# Designing a minibinder against a bacterial exoribonuclease

The target is a 3'-5' exoribonuclease from Oxalobacteraceae, or possibly one domain of it. The binder is a small protein of 78 residues.

Target sequence: MEEKTRMKIFIDTEYTNLHAPGLISIGLVAETGEEAYFEVEYDANECSEFVRAVVVPLLGHEPNAIVQKHSLAALLRTWLEIVRPRRQDITICFDSQTDWDLLIVALNYQVPPWVEPRNVCYEIGDLLYQDFFAREGLPEHHALYDARANAYAFRERIAPIEVIGSERD

Starting binder: MYTLRIKMKSPDLLEEALGILLVKRLQDELGDFEMKADFLTTEAELEGVSEEDIEEVIRRLREEFPDVEIEIEVEEED

The two are predicted to dock like this:
């Protein structure tokens, strides 16, 4: 049986707090190398102490990435269409449900029919994830850099029953 | 055959991105040229483009985005 291959896009978000998250930024990294990164206005009073100390100082260094909230859905859809290979569907890979929930909100609850979610938290290797930041010299807790780290550290798990055939000459 | 480089120049990032999306859709319509796009700089590079296809891409961009400045560079391939 052949299995349809979907192109993977790795995402990460930064958000104000854990209990009622408001989106601050989103990074998207296609397995083919294309990237997108957006920062939106957020309520500073909703930010946790961690977010104020760690996330906020990393914002604002790419002014062209700062966009209005009302434009974000269209920008996200446009980028997804630009990077979508001909006749392929897309899998959005995330390591936290919150990332996917915030993407849905950012898309105004209108997810393209050719996009599906995939939680890949068990497929992101902790050692590889840390190796990415050590090699690149980048800070953690930036949505684009974290999405890059997810893409770098992702390893597809092989189902035990289906592996045997690929080992024969 | 030619290499075509296009940059959409608008104060509105979405308008720039929509121009790049039109080029992507024209690749699907017109056929066999390759395309690379950079969303951060809002540029597209088309490789292996015929003169006829260049003219069509430019015509469609100007029709759809009549008020947007478009930078165009064309280099002949051998």
């Amino acid at each position: 049986m052949e299995e349809k291959t979907r192109m993977k896009i790795f995402i990460d978000t930064e958000y104000t707090n854990l209990h009622a998250p408001g989106l601050i930024s989103i990074g998207l990294v296609a397995e083919t190398g294309e990237e997108a990164y957006f920062e939106v206005e957020y309520d500073a009073n909703e930010c946790s102490e961690f977010v104020r100390a760690v996330v906020v100082p990393l914002l604002g260094h790419e002014p062209n990435a700062i966009v209005q909230k009302h434009s974000l859905a269209a920008l996200l859809r446009t980028w997804l269409e630009i990077v979508r290979p001909r006749r392929q569907d897309i899998t959005i890979c995330f390591d936290s449900q919150t990332d996917w929930d915030l993407l849905i909100v950012a898309l105004n609850y209108q997810v393209p029919p050719w996009v599906e979610p995939r939680n890949v938290c068990y497929e992101i290797g902790d050692l590889l994830y840390q190796d990415f930041f050590a090699r690149e010299g980048l800070p953690e807790h930036h949505a684009l850099y974290d999405a890059r780290a997810n893409a770098y550290a992702f390893r597809e798990r092989i189902a035990p029953i289906e592996v045997i055939g690929s080992e024969r000459d | 055959m030619y290499t075509l480089r296009i940059k959409m120049k608008s104060p509105d990032l979405l308008e720039e991105a929509l121009g790049i999306l039109l080029v992507k859709r024209l690749q699907d319509e017109l056929g066999d040229f390759e395309m690379k796009a950079d969303f951060l700089t809002t540029e597209a590079e088309l490789e292996g483009v015929s003169e006829e296809d260049i003219e069509e891409v430019i015509r469609r961009l100007r029709e759809e985005f009549p008020d947007v400045e478009i930078e165009i560079e064309v280099e002949e391939e051998d």

The site centers on a target helix carrying Ala74, Leu75, Thr78, Trp79, Glu81 and Ile82, with Phe38 on a nearby strand and Arg84 and Arg86 in the loop that follows. The binder meets it with its first helix and a loop bearing Phe39. All structures and outcomes here are computed predictions, with nothing measured at the bench. Each step alters the working design, the best one so far.

1. What happens with histidine in place of both Lys24 and Arg25, and tryptophan in place of Phe39? Binder Lys24 hydrogen-bonds to the target backbone at Ile82 and Arg84, Arg25 forms a salt bridge with Glu81, and Phe39 rests against Phe38, Trp79 and Ile82. The variant comes out far behind in the prediction, with no dependable placement on the target. Histidine is shorter and usually uncharged, and tryptophan is bulkier, but their effects cannot be separated.

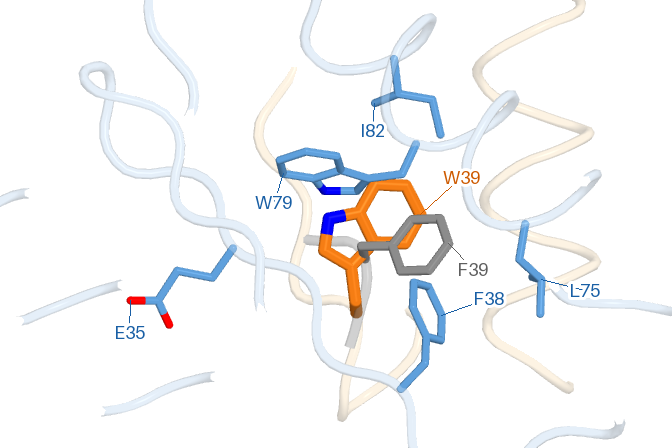
Tryptophan in place of binder Phe39, overlaid on the earlier pose near target Glu35, Phe38, Leu75, Trp79 and Ile82, with the old side chain gray, the new one orange and target residues blue. Dashes in these pictures mark polar contacts in a single prediction; the discussion ignores those that don't recur across predictions.

2. How does valine in place of Phe33 fare? This binder loop residue has no lasting contact with the target. The prediction puts the variant behind, and its docking becomes uncertain. The contacts do not explain why.

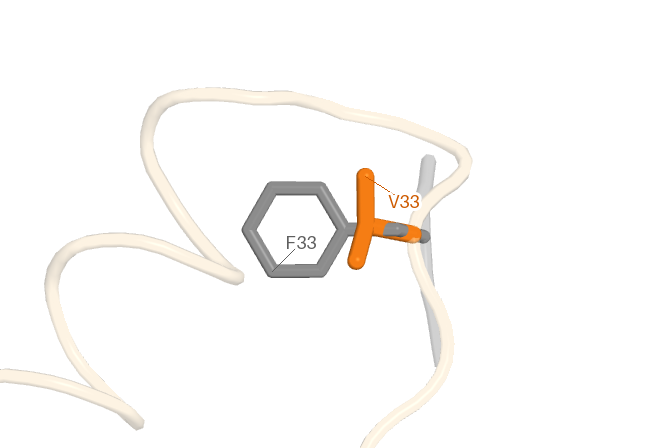
Valine in place of binder Phe33, with no target residue near enough to draw.

3. What about valine in place of Leu18, a binder helix residue that only grazes target Thr78? This one falls far behind, with no reliable predicted pose. So slight a contact hardly accounts for that. Valine branches close to the backbone and suits helices less well than leucine, so it may unsettle the binding helix.

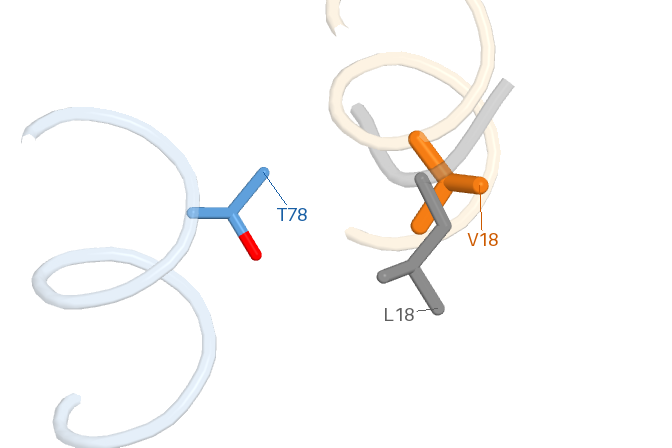
Valine in place of binder Leu18, beside target Thr78.

4. What does alanine in place of Lys24 do? The binder's lysine reaches the target backbone at Ile82 and Arg84. Alanine comes out far behind in the prediction, and no convincing complex forms. The end of a helix exposes backbone carbonyl oxygens, natural partners for a positively charged amine. Alanine has neither the reach nor the donor group, which probably explains the loss.

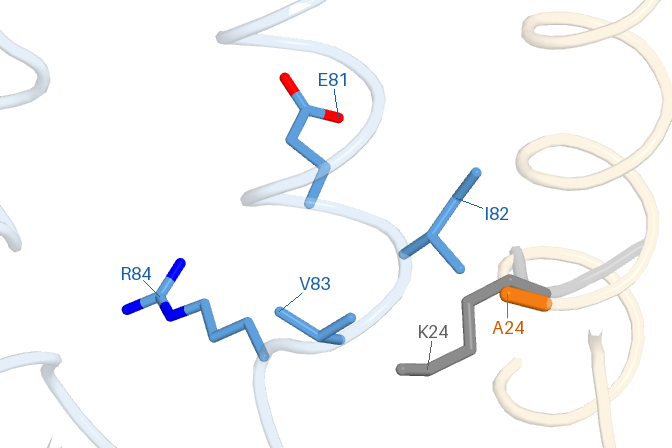
Alanine in place of binder Lys24, overlaid on the earlier pose near target Glu81, Ile82, Val83 and Arg84.

5. How does the binder respond to valine in place of Phe33, phenylalanine in place of Met35 and lysine in place of Leu40? None of the old residues touches the target consistently. The combination comes out ahead in the prediction and becomes the working design. Phe35 now packs against target Ile82, Lys40 brushes target Glu62, and Val33 stays clear. Elsewhere, binder Ala17 meets Thr78 and Lys24 adds a hydrogen bond to the Glu81 backbone. Covering hydrophobic Ile82 with a ring is a plausible benefit, though no substitution can be credited individually. Val33, a setback alone, is carried along.

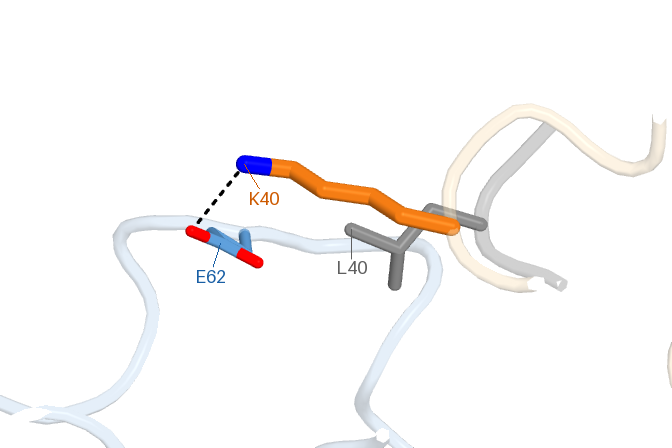
Lysine in place of binder Leu40, beside target Glu62.

6. What comes of isoleucine in place of Ala17, tyrosine in place of Leu21 and tryptophan in place of Lys24? Binder Ala17 touches target Thr78, Leu21 lies across Thr78, Glu81 and Ile82, and Lys24 bonds to the helix end. The prediction leaves this variant far behind, without a trustworthy pose. Losing the lysine could be enough, given step 4, and the added bulk may also crowd the target helix.

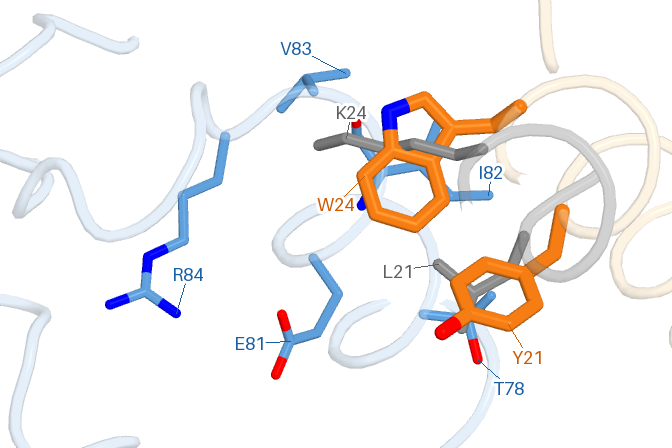
Tryptophan in place of binder Lys24 and tyrosine in place of Leu21, near target Thr78, Glu81, Ile82, Val83 and Arg84.

7. Where do tyrosine in place of Leu13 and leucine in place of both Lys24 and Phe39 lead? In the working design, Leu13 touches target Phe38 and Leu75, Lys24 holds its backbone bonds, and Phe39 covers Phe38, Trp79 and Ile82. The variant lands far behind in the prediction, its position unresolved. A leucine side chain cannot donate the lysine's hydrogen bonds, and that likely cost obscures what the other substitutions do.

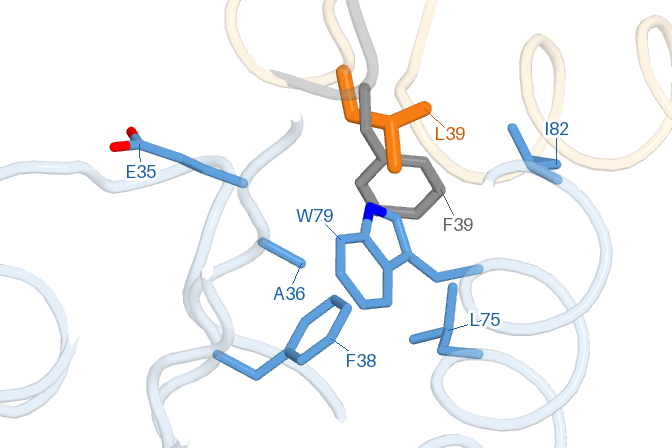
Leucine in place of binder Phe39, overlaid on the earlier pose near target Glu35, Ala36, Phe38, Leu75, Trp79 and Ile82.

8. What follows from asparagine in place of Leu13 and tryptophan in place of both Phe35 and Phe39? Binder Leu13 packs against target Phe38 and Leu75, while both phenylalanines lean on Ile82, with Phe39 also reaching Phe38 and Trp79. Together they come out far behind, and the prediction finds no firm arrangement. Polar asparagine may suit the greasy patch poorly, or the larger rings may not fit.

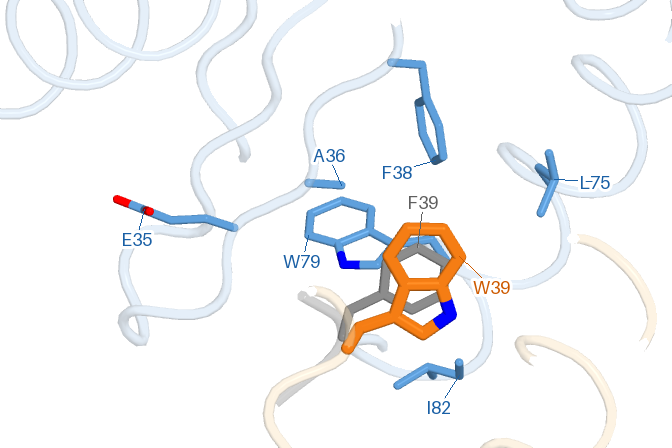
Tryptophan in place of binder Phe39, near target Glu35, Ala36, Phe38, Leu75, Trp79 and Ile82.

9. How about leucine in place of Ala17, phenylalanine in place of Leu18 and asparagine in place of Asp28? Binder Ala17 sits against target Thr78, Leu18 skims it, and Asp28 forms a salt bridge with Arg86. The prediction comes out about level, so the working design stays. Leu17 reaches Ile82 and Phe18 packs on Thr78, while Asn28 only grazes Arg86, which gains a hydrogen bond to the backbone of binder Gly31. Binder Leu13 and Phe39 leave target Phe38, and Phe39 picks up Glu34 and Val83. The new contacts may offset the lost charge pair.

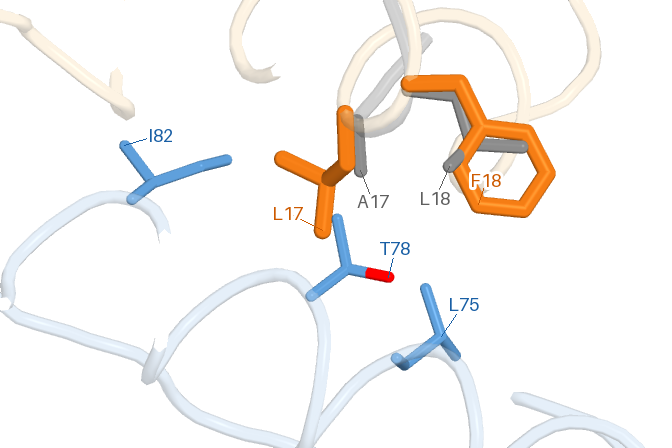
Leucine in place of binder Ala17 and phenylalanine in place of Leu18, near target Leu75, Thr78 and Ile82.

10. What is the effect of tryptophan in place of Ala17? The binder's alanine touches only target Thr78. Tryptophan comes out far ahead in the prediction, and this becomes the working design. Its ring packs against target Phe38, Leu75 and Trp79. Binder Leu13 and Phe39 give up Phe38, and Phe39 gains Glu34 and Val83. The larger side chain probably fills hydrophobic space that alanine leaves empty.

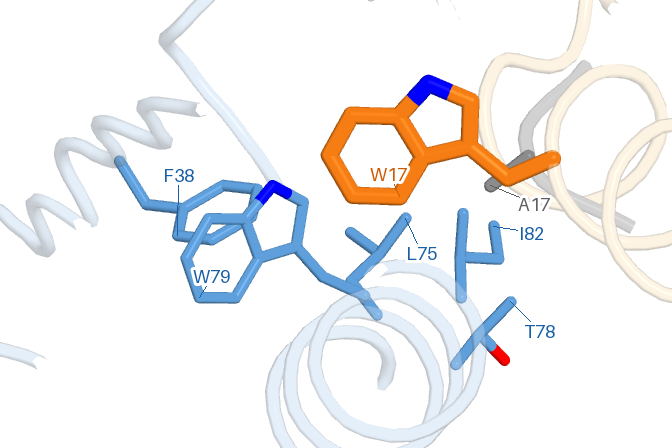
Tryptophan in place of binder Ala17, among target Phe38, Leu75, Thr78, Trp79 and Ile82.

11. What results from glycine in place of Leu14, lysine in place of Leu21 and leucine in place of Arg25? Binder Leu14 covers target Ala74 and Leu75, Leu21 spans Thr78, Glu81 and Ile82, and Arg25 pairs with Glu81. The set drops far behind in the prediction, with no credible docking. It strips away packing, puts a charge near Ile82 and removes a salt bridge, any of which could contribute.

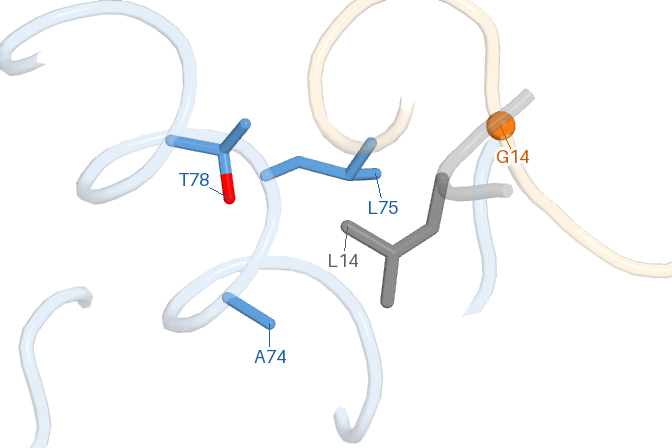
Glycine in place of binder Leu14, overlaid on the earlier pose near target Ala74, Leu75 and Thr78.

12. How do lysine in place of Leu14, tryptophan in place of Phe35 and methionine in place of Ala37 turn out? Binder Leu14 lies on target Ala74 and Leu75, Phe35 packs against Ile82, and Ala37 just reaches Ile82. They come out far behind, and the predicted complex is unsettled. The cause could be charge on a nonpolar patch, crowding around Ile82, or both.

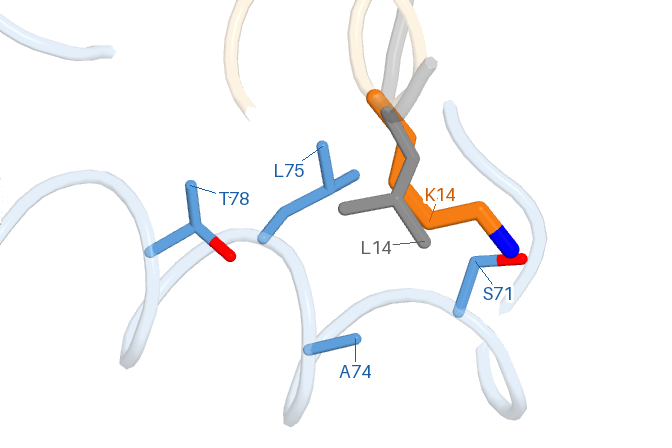
Lysine in place of binder Leu14, near target Ser71, Ala74, Leu75 and Thr78.

13. And lysine in place of Leu14 by itself? Again the leucine starts out against target Ala74 and Leu75. The prediction puts this variant far behind too. Lys14 still touches Leu75 but loses Ala74, and a flexible, charged side chain likely covers this patch less well. This substitution could account for step 12 without help from the other two.

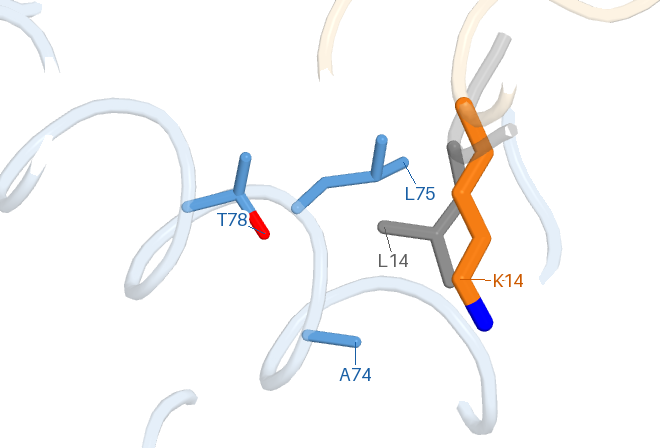
Lysine in place of binder Leu14, beside target Ala74, Leu75 and Thr78.

14. What does phenylalanine in place of Glu47 bring? This residue, on the binder's third strand, makes no regular contact with the target. The two designs are roughly even in the prediction, and the working design is kept. Phe47 also stays off the target, which probably explains the indifference.

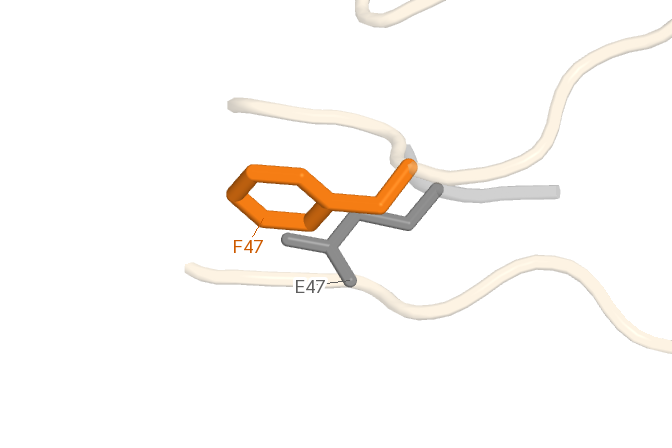
Phenylalanine in place of binder Glu47, with no target residue close enough to show.

15. What happens with arginine in place of Lys24, lysine in place of Arg25 and leucine in place of Ala37? Binder Lys24 bonds to the target backbone at Glu81, Ile82 and Arg84, Arg25 pairs with Glu81, and Ala37 grazes Ile82. The variant comes out far behind in the prediction. Arg24 keeps only the bond to Ile82, Lys25 loses steady contact, and Leu37 still just brushes Ile82. The charges are unchanged, so side-chain shape and reach seem to matter, though the leucine cannot be ruled out.

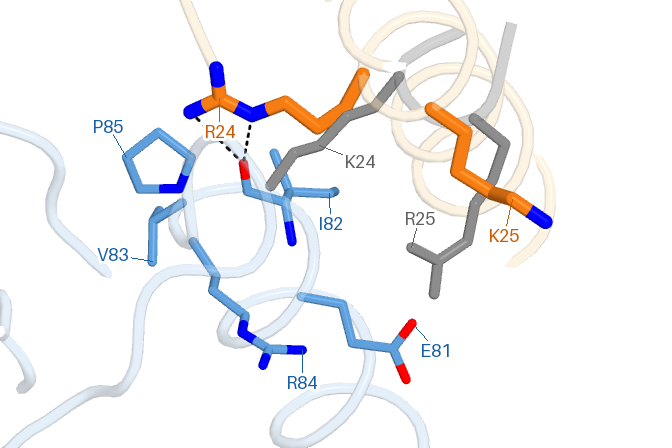
Arginine in place of binder Lys24 and lysine in place of Arg25, near target Glu81, Ile82, Val83, Arg84 and Pro85.

16. How does leucine in place of Trp17 compare? The binder's tryptophan rests against target Phe38, Leu75 and Trp79. The prediction calls it about a tie, and tryptophan stays. Leu17 packs against Thr78 and Ile82 instead. Position 17 appears to benefit from a hydrophobic side chain larger than alanine, with more than one way to seat it.

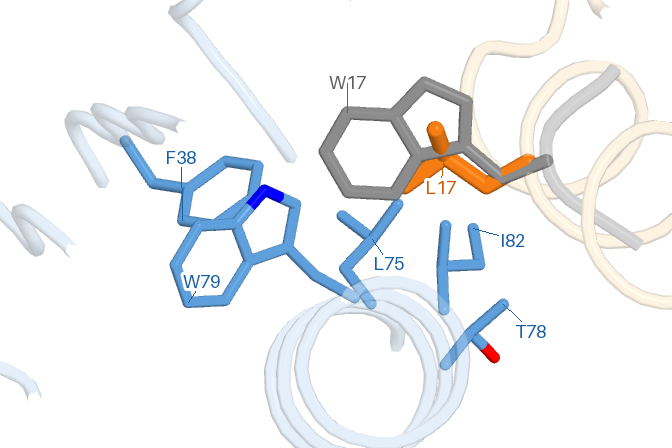
Leucine in place of binder Trp17, among target Phe38, Leu75, Thr78, Trp79 and Ile82.

17. What about proline in place of Met8, a residue on the binder's first strand with no sustained target contact? It comes out neither ahead nor behind in the prediction and is not adopted. Pro8 stays clear of the target too, so the interface seems little affected, although proline can strain a strand.

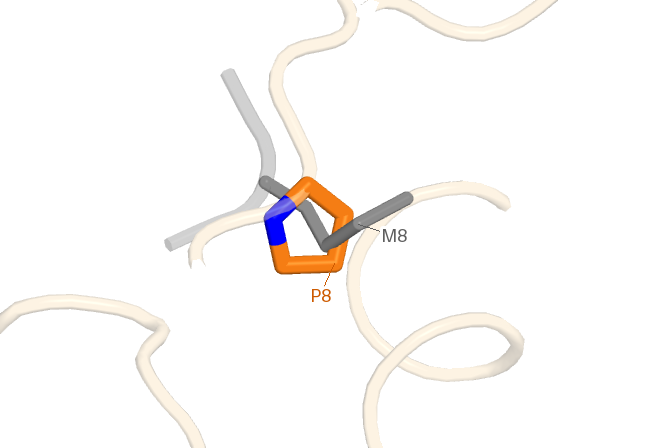
Proline in place of binder Met8, with no target residue near enough to appear.

The best design overall is the one from step 10, carrying Trp17, Val33, Phe35 and Lys40. It comes out far ahead of the starting binder in the prediction, with a confidently modelled interface.

Final binder: MYTLRIKMKSPDLLEEWLGILLVKRLQDELGDVEFKADFKTTEAELEGVSEEDIEEVIRRLREEFPDVEIEIEVEEED

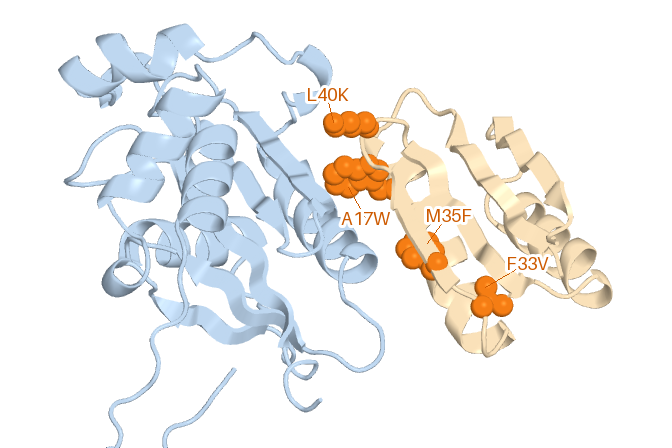
The whole final complex, with the target pale blue, the binder pale orange and the side chains that differ from the start as orange spheres.

For this target, the predictions favor hydrophobic cover along the helix. Binder Leu14 lies over target Ala74 and Leu75, and position 17 does well with tryptophan against Phe38, Leu75 and Trp79, or about equally with leucine against Thr78 and Ile82. Binder Leu13 adds cover on Leu75, while Ile20, Leu21, Phe35 and Phe39 surround Ile82, though none of these is tested alone.

At the end of the target helix, the predictions favor lysine at binder position 24, bonded to the backbone of Glu81, Ile82 and Arg84. Every variant lacking it falls far behind. Beside it, binder Arg25 pairs with target Glu81 and Asp28 with Arg86, although the latter pair can be given up when other contacts are added.

The substitutions to avoid, on these predictions, are lysine at position 14, valine at 18 and replacements for Lys24. Tryptophan at 35 or 39 appears only in combinations that fall behind, so it remains suspect, and the substitutions tried away from the interface at 8 and 47 offer no predicted gain.